Building a two-helix minibinder against the flagellar protein FlgD

The target is the basal-body rod modification protein FlgD from Planctomycetota, a protein family that helps assemble the flagellar hook. The binder is a 64-residue minibinder made of two helices. Every complex here is a computer model and every binding outcome a prediction from it; nothing was measured.

Target sequence: MSTTTSSATSASSLQMDYMTLLVAQLQNQNPLEPMDNDQMAMQLAQYSQLQQLEGMNNSFSSVLDATQKSYASSLIGKTVSYYATQADGSSGAAEGVVKEVGTNSDGKVILNVNDIALSLDDIVTIK
Starting binder sequence: SLLQALRILLKANEDALAKLKALIEAMKSGEKSSEEIKEMMEEVKEAEQVLAEELEKVMKEMNQ

Predicted structure:
């Protein structure tokens, strides 16, 4: 007796599960049951769309990542403004030169400005 | 901006993926309701249309 372990929620894992479901339904198909042949054809098309959406997701994520890194790198040496907590606890505008760019452990782009790690979303103006 | 358009595009793609995965899970779990499956298929189609619209916006941003 063999034990089947479920795969992680990747497109490849869902693709294998989907194909297994379709094969089982085709093998047990009854003309009077809840899915007809047109529904089965739509399910096969959904498999192709799942592959496409996973590929697009990877491509868009890669493009976004590359674009963020390129933009952040272009800021090195430029003066940016951002809001910072002042010594009296109030929020106020601060400026600094972008010294270097890196990524945090989550892969997000970080800018070193005044020895503070800023995200791209923290920048108000660029000079 | 291009960065914001890309972030929105990625979220639209993730939403379409989530809806398609939910449809597949419903089909695996159920011997049920062709009507419910049809409704979920329409939700996937709508999400994919939003995705196409957001992709078009990104392409416009890239061509400026």
């Amino acid at each position: 007796m063999s034990t089947t372990t479920s795969s992680a929620t990747s497109a490849s894992s869902l693709q294998m599960d989907y194909m297994t479901l379709l094969v089982a339904q085709l093998q047990n198909q009854n003309p009077l049951e809840p899915m007809d042949n047109d529904q089965m054809a739509m399910q096969l098309a959904q498999y192709s769309q799942l592959q496409q959406l996973e590929g697009m997701n990877n491509s868009f994520s890669s493009v976004l990542d590359a674009t963020q890194k390129s933009y952040a790198s272009s800021l090195i040496g430029k003066t940016v403004s951002y809001y910072a907590t002042q010594a009296d606890g109030s929020s106020g505008a601060a400026e600094g030169v972008v010294k270097e760019v890196g990524t945090n452990s989550d892969g997000k782009v970080i800018l070193n400005v005044n020895d503070i790690a800023l995200s791209l979303d923290d920048i108000v103006t660029i000079k | 901006s291009l960065l914001q358009a890309l972030r929105i595009l990625l979220k639209a793609n993730e939403d379409a993926l989530a809806k398609l995965k939910a449809l597949i899970e419903a089909m695996k779990s159920g011997e049920k309701s062709s009507e419910e499956i049809k409704e979920m298929m329409e939700e996937v189609k709508e999400a994919e249309q939003v995705l196409a619209e957001e992709l078009e916006k990104v392409m416009k941003e890239m061509n400026q």

The starting design lies against a largely helical face of FlgD. Helix 1 does most of the work. Leu2, Leu3 and Leu6 cover the target's Thr67 and its neighbors, Leu9 and Leu10 reach Phe60 and Ser61, and Leu17 and Leu20 sit over Leu50 and Leu53. Polar contacts frame this greasy stripe: Arg7 pairs with the target's Asp121, Lys21 with Glu54, Lys28 with Asp17, and Asn13 hydrogen-bonds to Asn57 and the backbone of Leu53. Helix 2 adds Met41 on Met42, Leu51 on Met56 and Leu55 on Phe60.

The first round tries L3I, near the start of helix 1. Leu3 touches the target's Thr67, Gln68 and Tyr71. The replacement is predicted to strengthen binding, and it joins the template. Ile3 keeps Gln68 and Tyr71 but loses Thr67, so the contacts alone do not explain the gain.

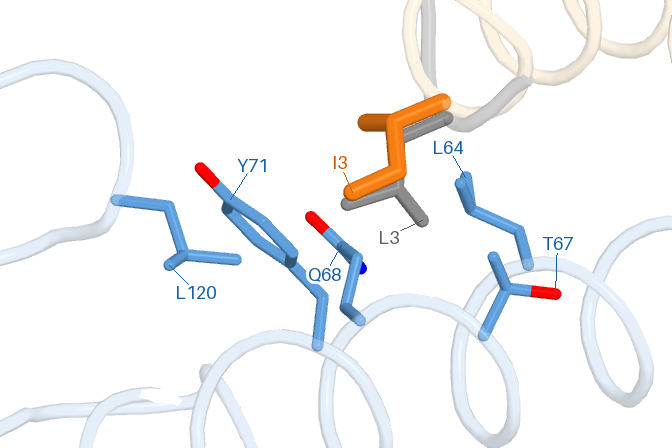
L3I in close-up, with the old side chain gray, the new one orange and the target's Thr67, Gln68 and Tyr71 among the residues in blue. Here and below, any dashes link polar atoms that lie close in one sampled model; the text follows the consensus of the predictions, so the two can differ.

Next comes E48Y/L51Q on helix 2. Glu48 hydrogen-bonds to the target's Gln49, and Leu51 rests on Met56. Together the replacements are predicted to destabilize the complex severely, and the template stays as it was. The model finds no reliable placement for either new side chain. One likely factor is that glutamine puts a polar group where leucine met a greasy methionine, but the pair cannot be separated.

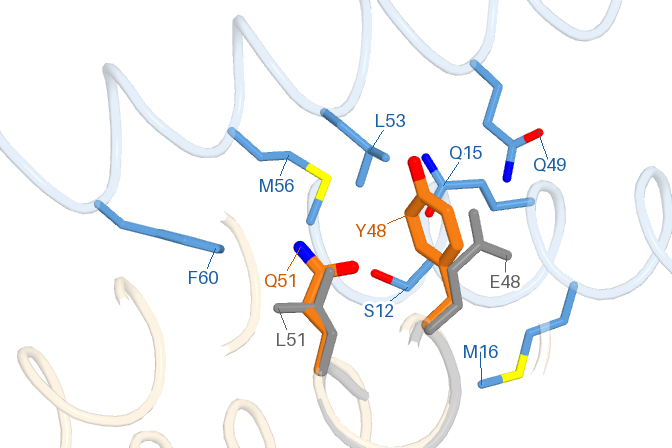
E48Y/L51Q in close-up, with target residues including Gln49, Met56 and Phe60.

N13E changes the middle of helix 1. Asn13 hydrogen-bonds to the backbone of the target's Leu53 and lies against Asn57 and Phe60. A large loss is predicted, so Asn13 stays. The complex is no longer modeled with confidence. Glutamate is longer and negatively charged, and the target's Glu54 is close by, so repulsion may contribute.

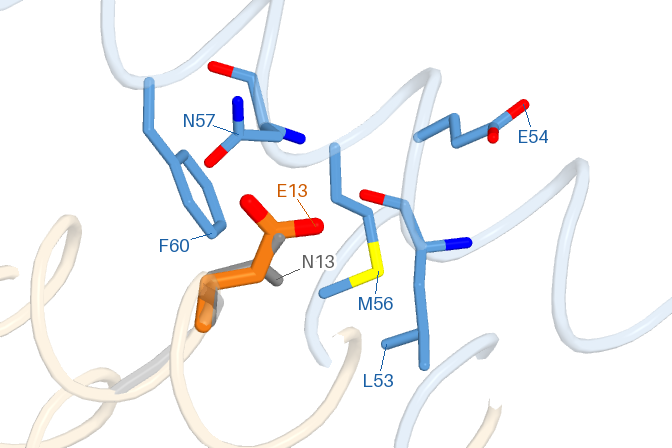
N13E in close-up, with the target's Leu53, Glu54, Asn57 and Phe60 among those drawn.

I3V/K28F pairs the two ends of helix 1. Ile3 covers the target's Gln68 and Tyr71, while Lys28 now makes only a slight contact with Tyr47. By the score the variant is far inferior to the template, which is kept. Val3 holds Gln68 but loses Tyr71, as its shorter side chain might suggest. Phe28 settles on Gln25. Which replacement does more harm is unclear.

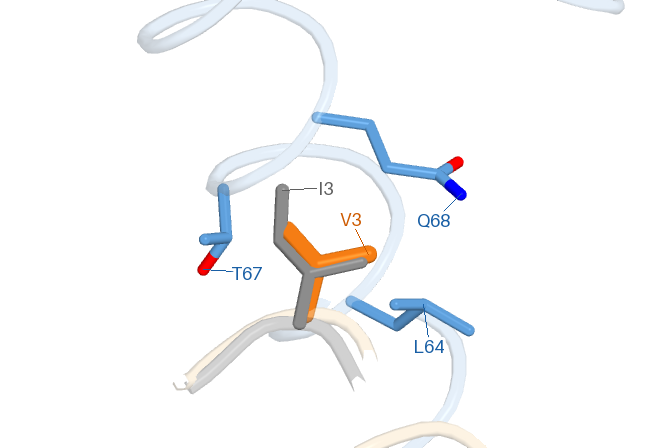
I3V in close-up, with the target's Leu64, Thr67 and Gln68.

In K21N/V44W, Lys21 of helix 1 lies along the target's Leu50, and Val44 of helix 2 just grazes Gln49. The predicted effect is strongly negative, and neither replacement is kept. Neither new residue has a trustworthy position in the model. Asparagine is shorter than lysine and uncharged, while tryptophan is far bulkier than valine; either change could be costly.

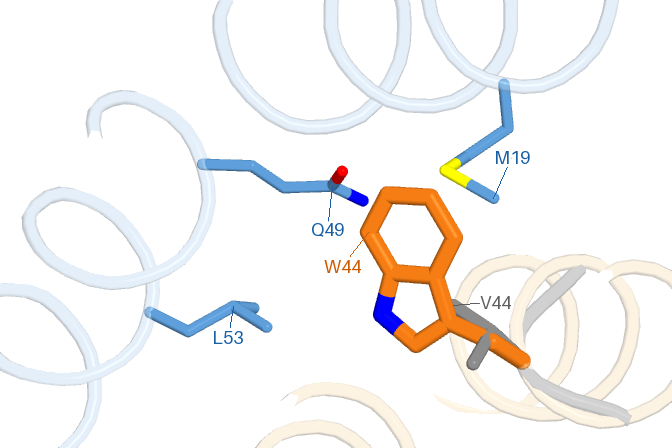
V44W in close-up, with the target's Met19, Gln49 and Leu53.

L17N goes to the center of helix 1, where Leu17 packs among the target's Leu53, Glu54 and Asn57. This single replacement is predicted to weaken binding greatly, and Leu17 remains. The modeled interface loses its definition. A polar amide in place of a greasy side chain beside Leu53 is the probable cause.

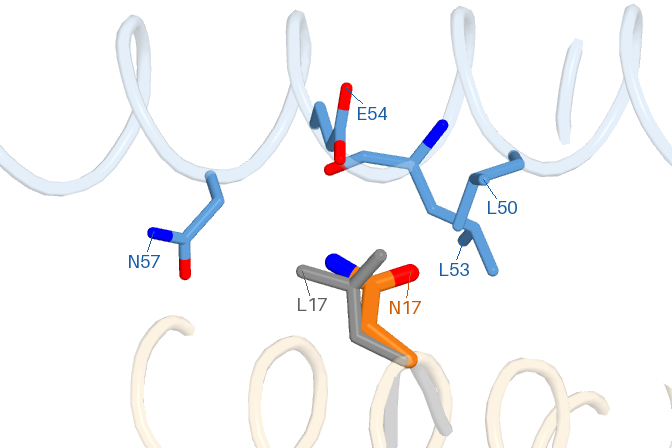
L17N in close-up, with the target's Leu50, Leu53, Glu54 and Asn57.

K21L/L55Y touches both helices. Lys21 still lies on the target's Leu50, and Leu55 of helix 2 covers Phe60. The result is a predicted loss, plain but not drastic, and the template holds. Leu21 has no lasting contact with the target, while Tyr55 still meets Phe60. The lost contact at position 21 may matter, though the larger, partly polar tyrosine could share the blame.

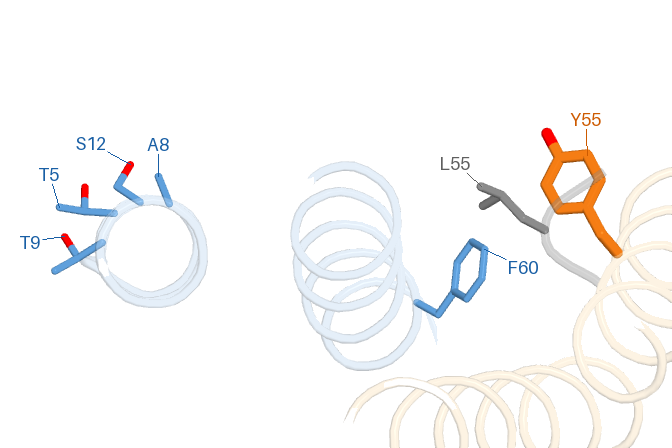
L55Y in close-up, with target residues including Thr5, Ser12 and Phe60.

L17I/V50I returns to position 17 and adds a change on helix 2. Leu17 touches the target's Leu53, Glu54 and Asn57; Val50 has no lasting target contact. The pair is predicted to stabilize the complex, and both replacements enter the template. Ile17 keeps all three contacts, Ile50 still makes none, and Leu10 gains Phe60. Keeping a greasy side chain at 17 fits the result, but the gain cannot be assigned to either replacement.

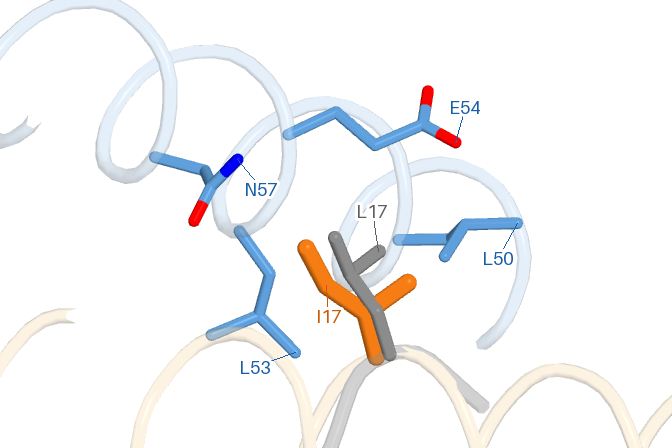
L17I in close-up, with the target's Leu50, Leu53, Glu54 and Asn57.

M27Q/E48K swaps one residue on each helix. Met27 sits on the target's Met42, and Glu48 hydrogen-bonds to Gln49. A further gain is predicted, and both changes are carried forward. Gln27 now hydrogen-bonds to Gln46. Lys48 keeps a hydrogen bond to Gln49 and also lies on Leu26, perhaps through the greasy part of its long chain. The binder shifts too: Leu51 and Ala52 reach Leu26 and Leu10 reaches Leu64, while Asn13 gives up Asn57 and Phe60. The credit is shared.

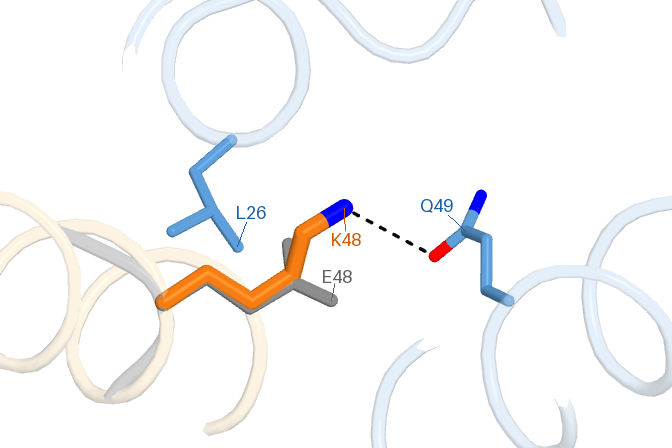
E48K in close-up, with the target's Leu26 and Gln49.

I3V/L6Y works near the start of helix 1. In the updated template, Ile3 covers the target's Thr67, Gln68 and Tyr71, and Leu6 fits among Val63, Leu64 and Thr67. The variant is predicted to bind less well than the template, which does not change. Val3 again misses Tyr71, and Tyr6 trades Thr67 for Met19. Valine's smaller size may be part of the loss, with tyrosine's bulk and hydroxyl another possibility.

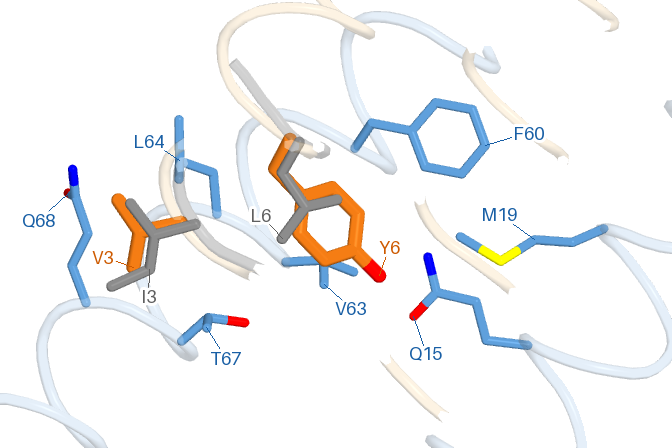
I3V/L6Y in close-up, with target residues including Met19, Val63, Leu64, Thr67 and Gln68.

L9Q/L20V trims the greasy stripe of helix 1. Leu9 rests on the target's Phe60, and Leu20 spans Gln46, Gln49 and Leu50. The predicted loss is large, and both leucines stay. Gln9 still touches Phe60, but as a polar group against an aromatic ring. Val20, which is shorter, reaches Leu50 and Leu53 but neither glutamine. On helix 2, Lys48 loses its hydrogen bond and Leu55 loses Met19 and Leu22.

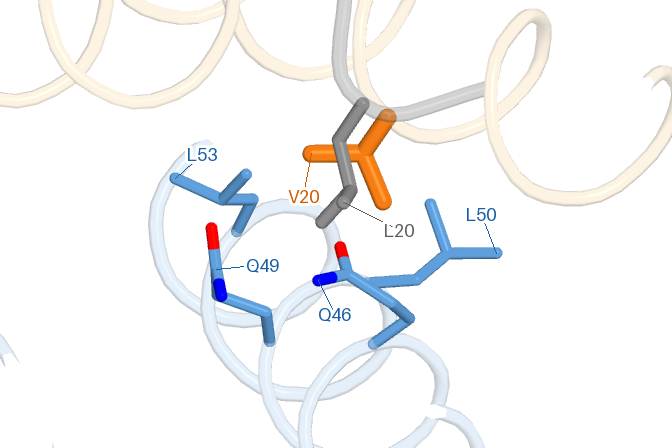
L20V in close-up, with the target's Gln46, Gln49, Leu50 and Leu53.

L2R/L55M alters the first turn of helix 1 and the far half of helix 2. Leu2 lies on the target's Thr67, while Leu55 nestles among Met19, Leu22, Val23 and Phe60. Binding is predicted to weaken sharply, and the template survives intact. Arg2 finds no steady partner, and Met55 lands on Leu53 and Glu54 as the binder moves. A charged residue replacing a greasy one at position 2 may hurt, but the shift blurs the cause.

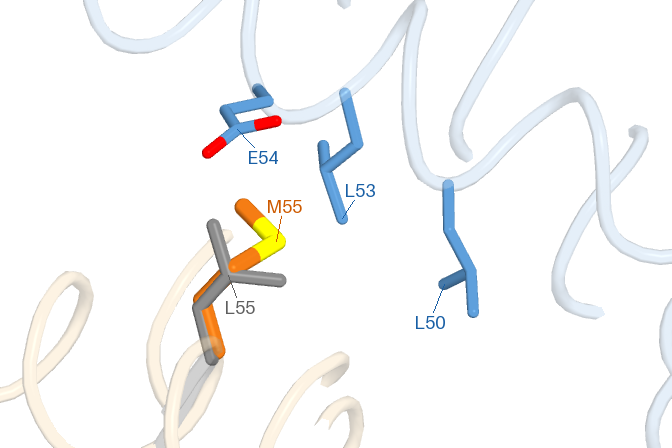
L55M in close-up, with the target's Leu50, Leu53 and Glu54.

A16N/E42R makes two polar changes. Ala16 of helix 1 touches the target's Leu53, and Glu42 of helix 2 sits close to Glu33, a like charge. The score barely separates this variant from the template, so neither replacement is adopted. Asn16 still meets Leu53, and Arg42 removes the like-charge pairing without gaining a steady contact. Asn13 recovers Asn57 and Phe60, while Leu10 and Lys48 lose contacts, which may balance out.

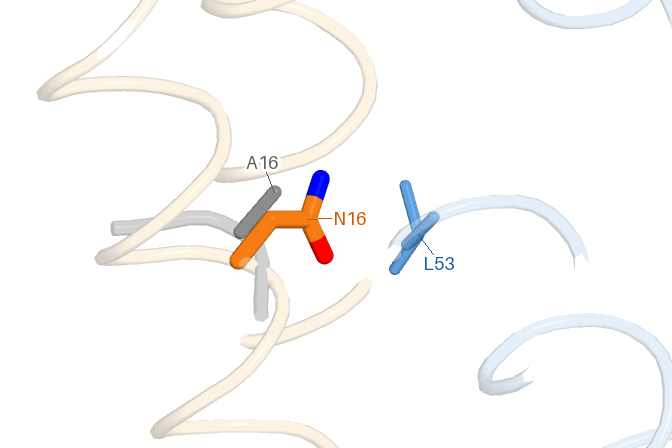
A16N in close-up, with the target's Leu53.

I17M/I24A changes two greasy positions on helix 1. Ile17 packs on the target's Leu53, Glu54 and Asn57, and Ile24 on Gln46, Tyr47 and Leu50. The pair is far inferior by the score, and both isoleucines are retained. Met17 touches Leu50 and Glu54 instead, and Ala24 touches nothing steadily. The small alanine probably leaves a gap, but the binder also shifts and Lys21 loses its salt bridge with Glu54.

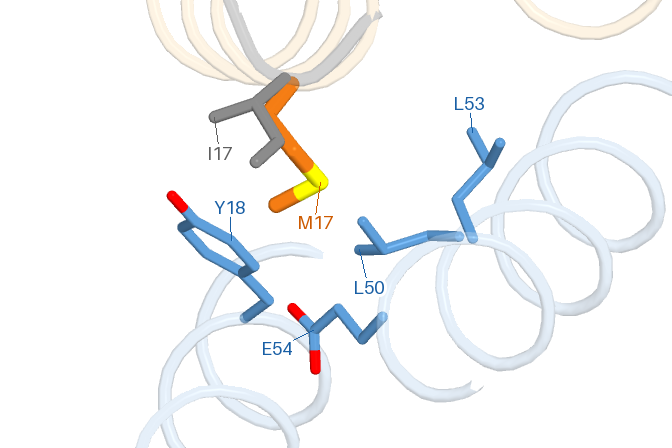
I17M in close-up, with the target's Tyr18, Leu50, Leu53 and Glu54.

R7N/L51I removes a charge from helix 1 and reshapes a side chain on helix 2. Arg7 pairs with the target's Asp121 and lies on Leu64; Leu51 touches Leu26 and Met56. A severe predicted loss follows, and the template is unchanged. No dependable interface emerges from the model. Losing the positive charge opposite Asp121 is a plausible reason, although the effect of Ile51 cannot be ruled out.

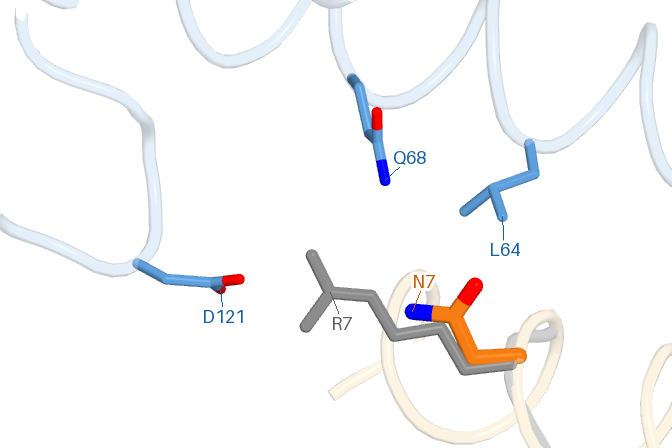
R7N in close-up, with the target's Leu64, Gln68 and Asp121.

L20S/I24Y revisits two positions on helix 1. Leu20 covers the target's Gln46, Gln49 and Leu50, and Ile24 covers Gln46, Tyr47 and Leu50. The change is predicted to destabilize the complex, and it is not kept. Ser20 only grazes Leu50 and Leu53, Tyr24 only grazes Tyr47, and the binder shifts. Serine is small and polar, a poor substitute for leucine on a greasy surface.

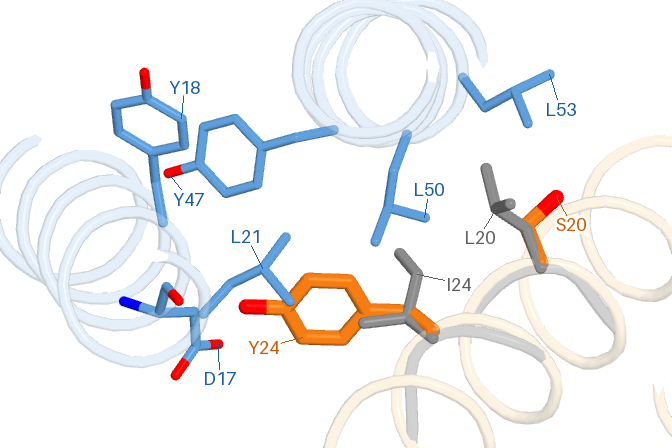
L20S/I24Y in close-up, with target residues including Tyr18, Tyr47, Leu50 and Leu53.

K28E reverses a charge near the end of helix 1, where Lys28 has only a light contact with the target's Tyr47. The predicted effect is strongly negative, and Lys28 stays. The pose becomes uncertain. That faint contact does not explain so large a loss, but the target's Asp17, which Lys28 pairs with in the starting model, may repel a glutamate.

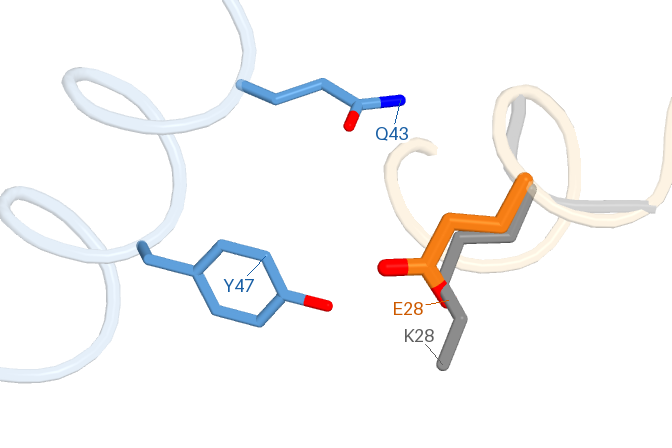
K28E in close-up, with the target's Gln43 and Tyr47.

The best design is therefore the template from the M27Q/E48K round. It carries L3I, L17I, V50I, M27Q and E48K, and is predicted to bind far better than the starting design.

Final binder sequence: SLIQALRILLKANEDAIAKLKALIEAQKSGEKSSEEIKEMMEEVKEAKQILAEELEKVMKEMNQ

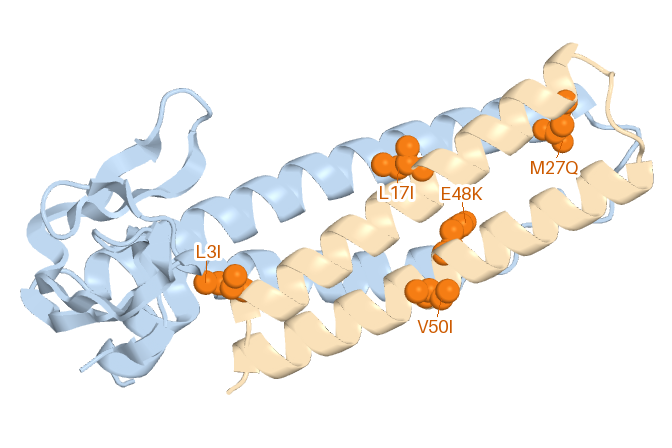
The whole final complex, with the target pale blue, the binder pale orange and the side chains that differ from the start as orange spheres.

What does this target want from a binder? The predictions favor a continuous greasy stripe along helix 1. Leu2, Ile3 and Leu6 serve the region around Thr67; Leu9 and Leu10 serve Phe60; Ile17, Leu20 and Ile24 serve Leu50, Leu53 and the nearby glutamines. Position 17 has the clearest evidence: asparagine alone is very costly there, while isoleucine is part of a gain. At position 3, isoleucine alone improves on leucine, and valine appears only in losing pairs. Polar or smaller replacements at 9, 20 and 24 also come with losses, though always in company.

The polar positions need specific partners. Asn13 should stay, since glutamate alone is badly tolerated. Lys28 is best left positive, as glutamate alone is very costly. Arg7 opposite Asp121 and Lys21 near Glu54 also look worth keeping, with less certainty because their replacements were paired. Gln27 and Lys48 arrive together in a gain, so their separate worth is unknown.

On helix 2, Leu51 and Leu55 are the safer choices beside Leu26, Met56, Met19 and Phe60, although every alternative there was tested with a partner. Positions 16 and 42 look more tolerant, at least when changed together. Above all, the predictions advise against placing polar groups on the greasy stripe or negative charge at positions 13 and 28.